The target is universal stress protein F from Gammaproteobacteria.

Target sequence: MFNHILIPVDLAHQEQLARLQESARLLIDGAGSITLLYVDPITVHKEALMTQLGEDQYAEHQREAEAQLQSLSESLEVENVTMNVVTREGSAHDQILEYASEISADAILMMASRPGLTDYFIGSTAERVVRHADCSVFVIR

Starting minibinder: EKYDIYYYIVLEKIDKNTYTFPLNKKIAKVEIISDTEIKVTYDDKVYDGKYDAKTGIMTADIYDEKGNLIHLNMRDKDVKPSN

Here is the predicted structure of the unmutated complex.
């Protein structure tokens, strides 16, 4: 059983929620913790969004992302398990690896590439995480 | 219903040629049989797998209790994969 599971989430594709919840329940120790990590790529486009859409729409983007992450945390709640949510900005694989090391995660549970595109690949983000992680990585589709 | 489930497991030895790891509330056991063969025991079933003694990479296809295919890719914690 694992004690500290990091789950990077894709807020744009939440249709796989039931499978994610089932996998998390099977992997976690009953007294452990689960951290949901959203990596917002907005940093790459932040300046363009502020210029084109204005400050109000940028703030709305952030509020929407935070609300979705909190809602997902409530949907994935595992009995007797501490649930944490964390938001980072930047490159997904870099932030996943950095944060997993920071919290000493003993497993990473992540979704594969976008459904229906790649039969042989788990996705570039997942592949990079698997290559460089020091803990077990569980990839589900 | 087709699942592509990929588990990349970092293993610690419990014996010279034996590893265990937790999977789905159960304990899986991996035994190195030869320079090219392993056996994986999970959920009271035994699966044949492959071992690359040069890289230390072990692979096997097993099934969970719902019949989903799980592609295991396993490595010894003390053996770092090369790029």

Nothing here is measured: all structures and outcomes come from computational prediction.

## Trial 1: Tyr8 and Lys25

We begin with Y8L+K25G, which is predicted to weaken binding. In the starting binder, Tyr8 lies on the first strand, packing against target Ile122, Val130 and Val139, while Lys25 reaches from a loop to target Met1 and Leu26. The variant cannot be placed reliably on the target, so we cannot trace the damage to either edit. The start remains our working design.

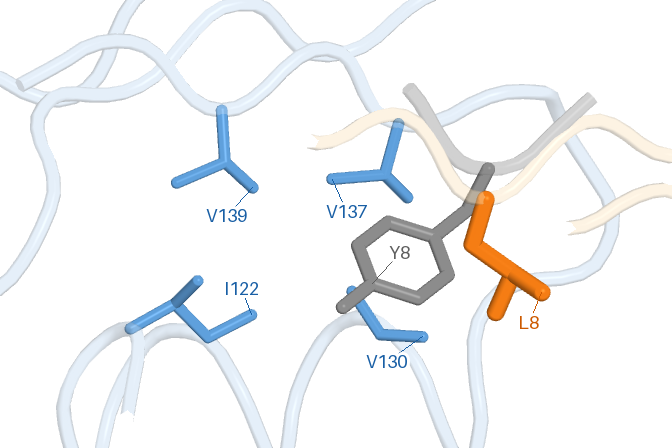
Y8L laid onto the earlier pose, with the old side chain gray, the new one orange, and target Ile122, Val130, Val137 and Val139 blue. Throughout, dashed lines are the polar contacts of just the one model drawn; the text follows the consensus of the predictions, so the two can differ.

## Trial 2: Tyr7 and Val10

With Y7F+V10L, predicted binding is improved. Both sit on the binder's first strand. Phe7, lacking the hydroxyl, keeps target Phe138 and adds Leu27, while the longer Leu10 touches target Asp134 as well as Cys135. Binder Lys25 also forms a salt bridge with target Asp29. Fuller packing may be the reason, though we cannot divide the credit. Both edits go forward.

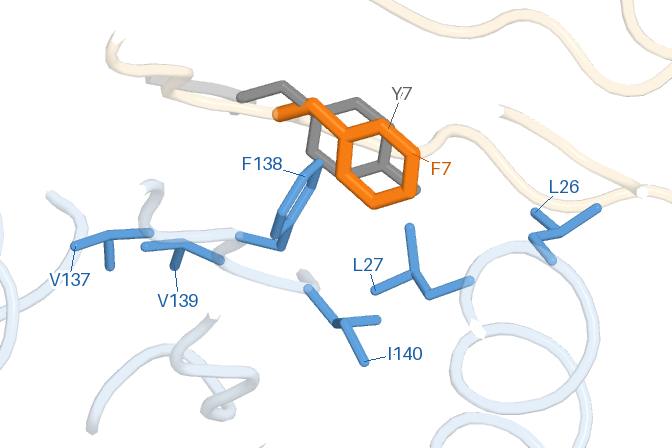
Y7F with target Leu26, Leu27 and Phe138.

## Trial 3: Ile5

I5Y is expected to enhance affinity greatly. On the first strand, Ile5 only grazes target Leu26, whereas tyrosine rests against both Leu26 and Ile140. The larger ring presumably covers a hydrophobic patch that isoleucine leaves open. Although binder Phe7 loses target Leu27, Tyr5 joins the working design.

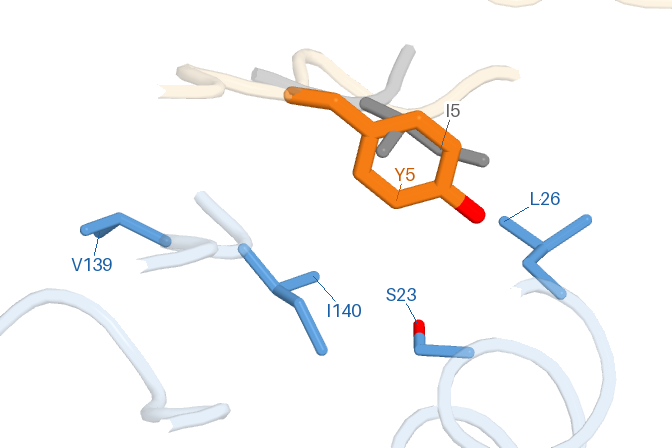
I5Y beside target Ser23, Leu26 and Ile140.

## Trial 4: Gly56 and Asn73

G56K+N73E is predicted to stabilize the complex. These positions, on the binder's sixth and seventh strands, make no lasting contact with the target before or after. Elsewhere, binder Tyr3 moves from target Arg19 to Tyr120, and binder Tyr5 gains a hydrogen bond to target Ser23. The effect seems indirect, and the contacts do not show how it arises. We keep both edits.

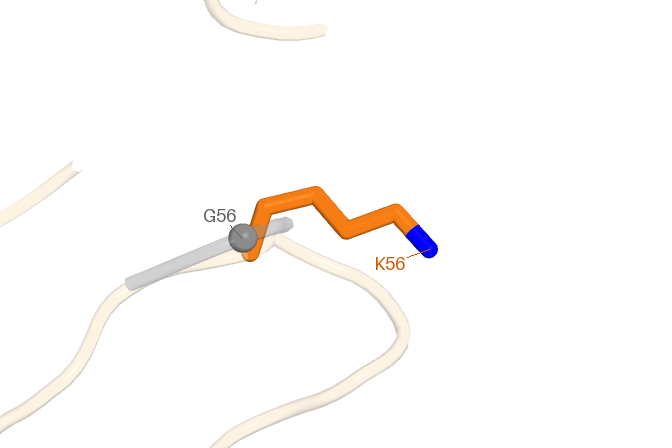
G56K, with no target residue near enough to draw.

## Trial 5: Lys2 and Lys54

K2P+K54E is predicted to be neutral. Both edits fall in binder loops, with position 54 off the interface. Proline gives up the contact Lys2 makes with target Asp119. Binder Tyr3 also leaves target Tyr120, and binder Tyr6 loses hydrogen bonds to target Asp119 and Arg141. These interactions appear dispensable here, and the working design stands.

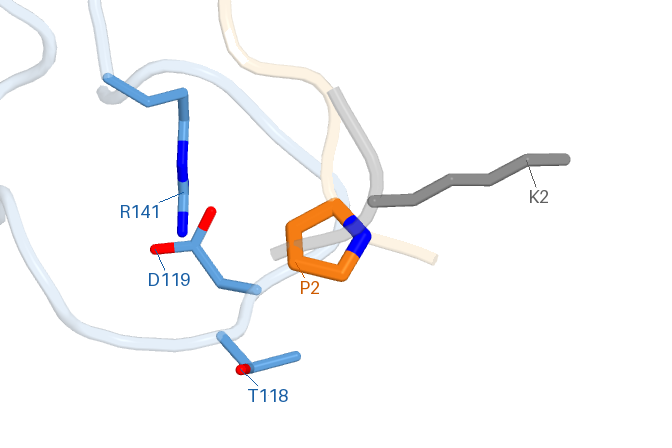
K2P near target Thr118, Asp119 and Arg141.

## Trial 6: Ile57

After I57K, predicted binding is essentially unchanged. Neither side chain engages the target from this spot on the sixth strand, which may be why a charge can replace a hydrophobic group. We retain Ile57.

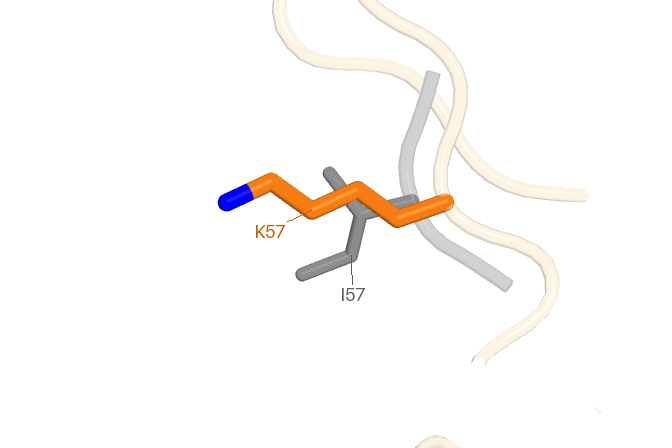
I57K, with no target residue within drawing range.

## Trial 7: Asp4 and Phe7

D4F+F7L is expected to reduce affinity. Binder loop residue 4 keeps its backbone hydrogen bonds to target Arg19 and Arg141, and its new ring leans on Arg19. Leu7 still meets target Phe138, but binder Tyr6 loses its hydrogen bond to target Arg141. The cost could come from removing an acid near arginines, or an aromatic ring beside Phe138. Neither edit is kept.

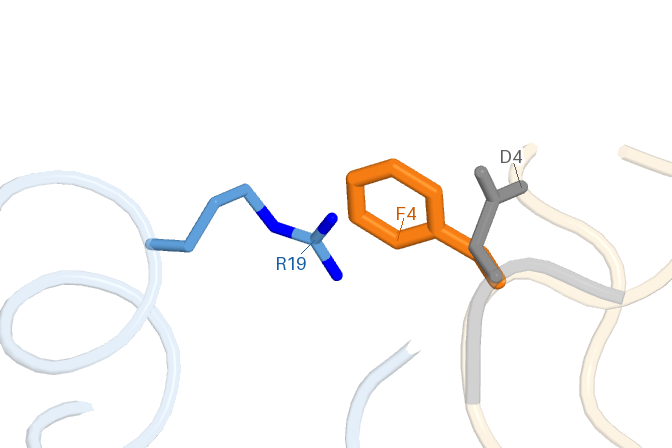
D4F beside target Arg19.

## Trial 8: Tyr3 and Tyr5

Y3R+Y5F is predicted to be strongly deleterious. In the binder's opening loop, Tyr3 packs and hydrogen bonds with target Tyr120, but arginine finds no stable partner. Phe5 retains target Leu26 and Ile140, yet has no hydroxyl to offer Ser23. The salt bridge from binder Lys66 to target Glu22 disappears too. Either edit could be responsible, and both tyrosines stay.

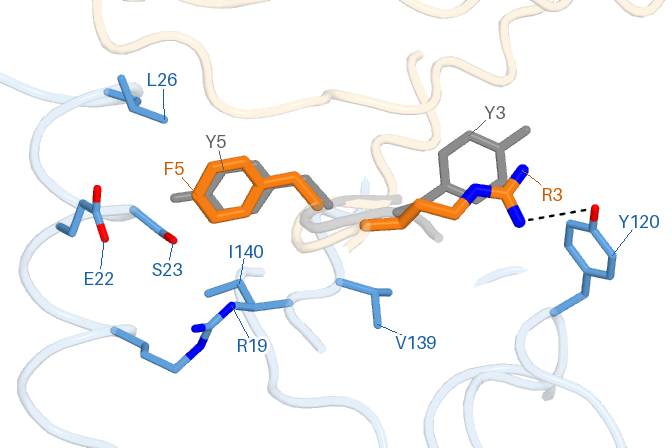
Y3R+Y5F with target Ser23, Leu26, Tyr120 and Ile140.

## Trial 9: Lys2 and Lys25

K2P+K25G is predicted to destabilize the complex. The losses near the binder's N-terminus repeat those of neutral trial 5, so suspicion falls on Gly25. It cannot form the salt bridge with target Asp29, and it may also loosen the loop. We set the pair aside.

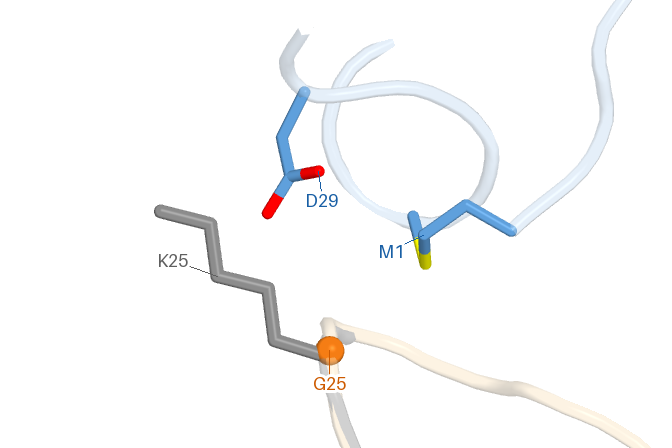
K25G near target Met1 and Asp29.

## Trial 10: Lys16

The charge reversal K16E leaves predicted binding about the same. This binder loop position has no persistent target partner with either charge, so there is probably little to gain or lose. Lys16 stays.

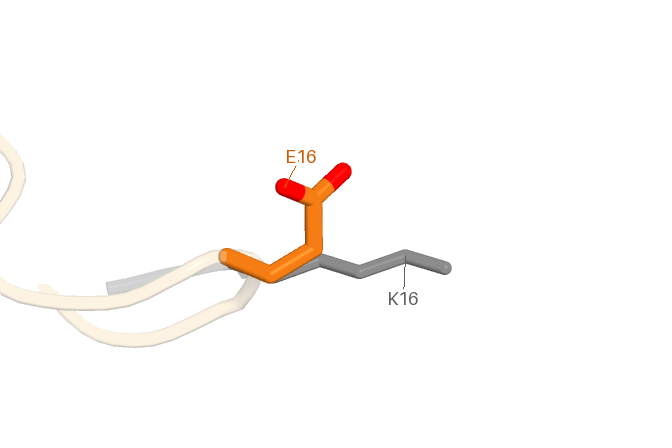
K16E, with no target residue close enough to show.

## Trial 11: Tyr8 and Lys25

Y8I+K25G is predicted to weaken binding sharply. Ile8 still touches target Ile122 and Val139, but loses Val130 and Val137, including the backbone hydrogen bond to Val137. Gly25 again forfeits the salt bridge to target Asp29, and the binder shifts position. Since the drop exceeds that of trial 9, the large ring at position 8 probably helps seat the strand. The working design is unaltered.

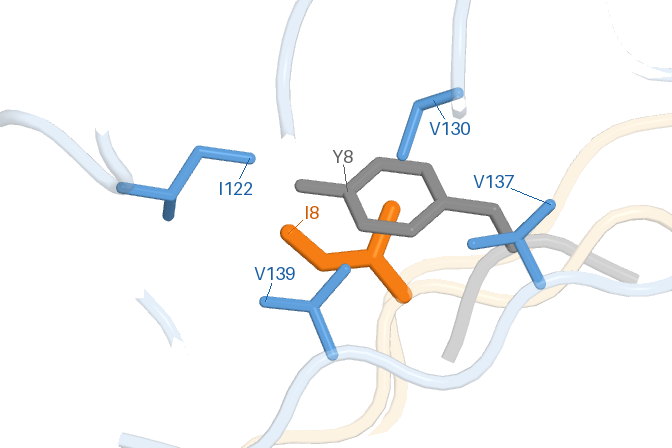
Y8I among target Ile122, Val130, Val137 and Val139.

## Trial 12: Tyr5 and Lys25

With Y5F+K25M, predicted binding is greatly reduced. Phe5 again lacks the hydrogen bond to target Ser23. Met25 lies against target Met1 and Asp29, but has no charge for a salt bridge. Both positions keep their packing, which suggests that a polar group matters at one or both. We take neither edit.

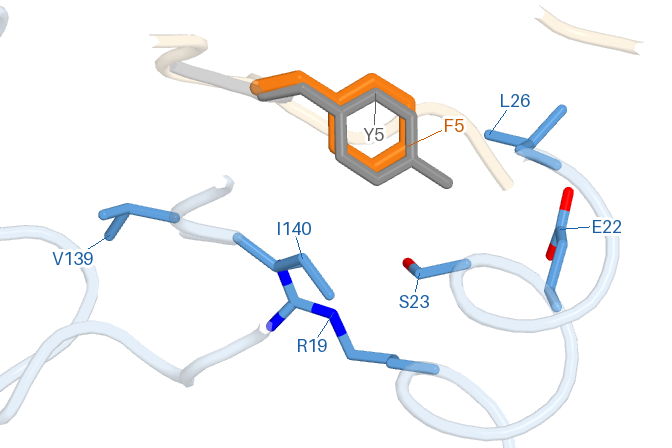
Y5F with target Ser23, Leu26 and Ile140.

## Trial 13: Lys2 and Asp4

K2H+D4E is expected to have little effect on affinity. His2 lets go of target Asp119, while Glu4 keeps its backbone pairing with target Arg141 but loses the bond to Arg19. Binder Tyr3 trades target Tyr120 for Arg19. This loop seems able to rearrange at little cost, and we keep the working design.

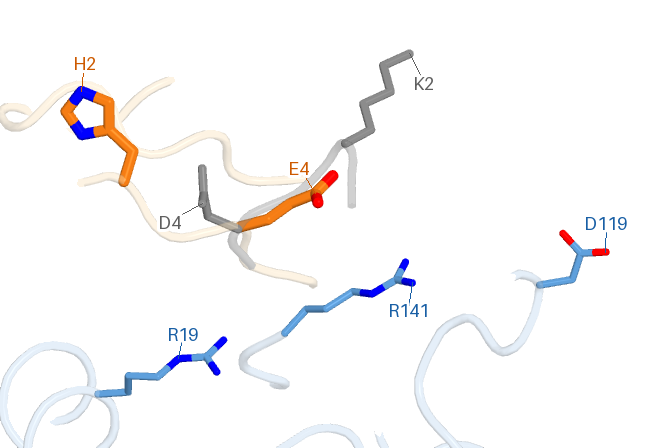
K2H+D4E near target Arg19, Asp119 and Arg141.

## Trial 14: Phe7

F7I is predicted to destabilize the complex severely. Isoleucine still touches target Phe138, and although binder Tyr3 loses target Tyr120, that also happens in neutral trials. The contacts therefore do not explain so large a drop. A flat ring may fit Phe138 better than a branched aliphatic chain, which would agree with the leucine in trial 7. Phe7 stays.

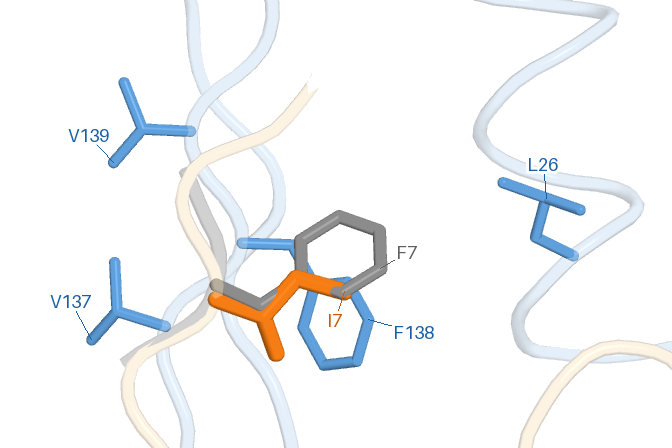
F7I beside target Leu26 and Phe138.

## Trial 15: Tyr6 and Tyr63

Y6I+Y63K is predicted to be beneficial. On the first strand, Ile6 gives up tyrosine's hydrogen bonds to target Asp119 and Arg141, but still packs against Tyr120, Ile122 and Arg141 and pairs with the backbone of Val139. Lys63, on the binder's sixth strand, stays off the interface like the tyrosine it replaces. Binder Glu1 and Leu23 pick up target Pro115 and Leu26, respectively. Isoleucine's preference for strands may help, though neither edit is tested alone. Both enter the working design.

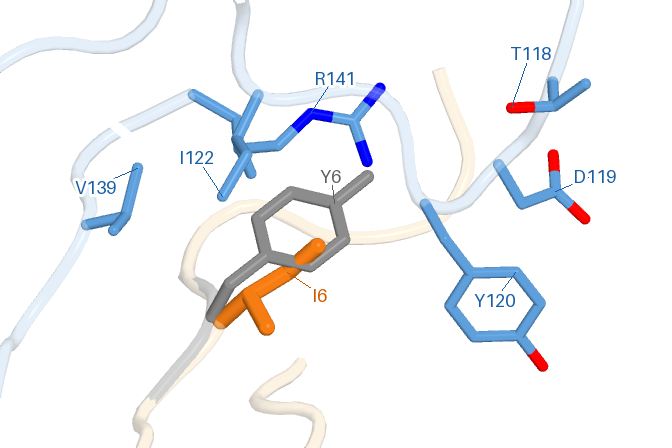
Y6I among target Asp119, Tyr120, Ile122, Val139 and Arg141.

## Trial 16: Lys2

On its own, K2P is predicted to be neutral. Proline only brushes target Asp119, where lysine rests against it. As in trial 5, that contact appears to contribute little, and the edit is not adopted.

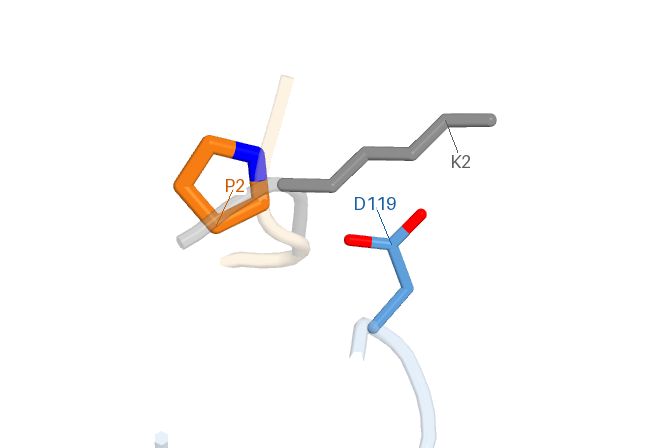
K2P beside target Asp119.

## Trial 17: Lys2 and Ile9

For K2D+I9V, predicted binding is about unchanged. Asp2 puts a like charge near target Asp119, and the shorter Val9, on the first strand, loses target Phe138. Binder Tyr5 trades target Ser23, hydrogen bond included, for Phe138, while binder Phe7 gains target Phe2 and Leu27. The new packing may offset the losses. Neither edit goes forward.

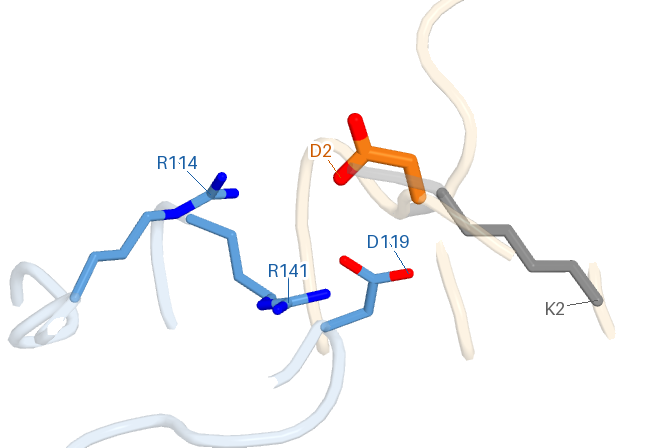
K2D near target Arg114, Asp119 and Arg141.

## What the predictions favor

The best design comes from trial 15 and carries I5Y+Y6I+Y7F+V10L+G56K+Y63K+N73E. Its predicted binding is greatly improved over the start, and its interface is modelled with confidence.

Final sequence: EKYDYIFYILLEKIDKNTYTFPLNKKIAKVEIISDTEIKVTYDDKVYDGKYDAKTKIMTADIKDEKGNLIHLEMRDKDVKPSN

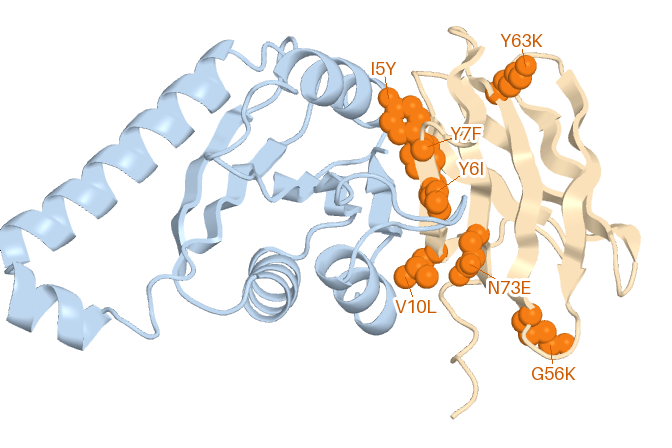
The final complex, with the target pale blue, the binder pale orange, and side chains that differ from the start as orange spheres.

The predictions favor a binder strand that pairs with the target's backbone at Val137 and Val139, continuing to Arg141, and carries large aromatic side chains. Binder Tyr5 against target Leu26 and Ile140, and binder Phe7 against target Phe138, have the clearest support, each from a single edit. Binder Tyr8 seems suited to the hydrophobic surface around target Ile122 and Val130. Paired edits also support isoleucine at binder position 6, leucine at 10, and a positive charge at 25 facing target Asp29.

They argue against aliphatic replacements at binder positions 7 and 8, and against glycine or methionine at 25. Keeping binder Tyr3, an acid at 4 and the hydroxyl of Tyr5 is the safer course, although none is tested alone and the hydrogen bond to target Ser23 is not always needed. Binder positions 2, 16, 54 and 57 accept the changes tried, with little predicted effect on binding.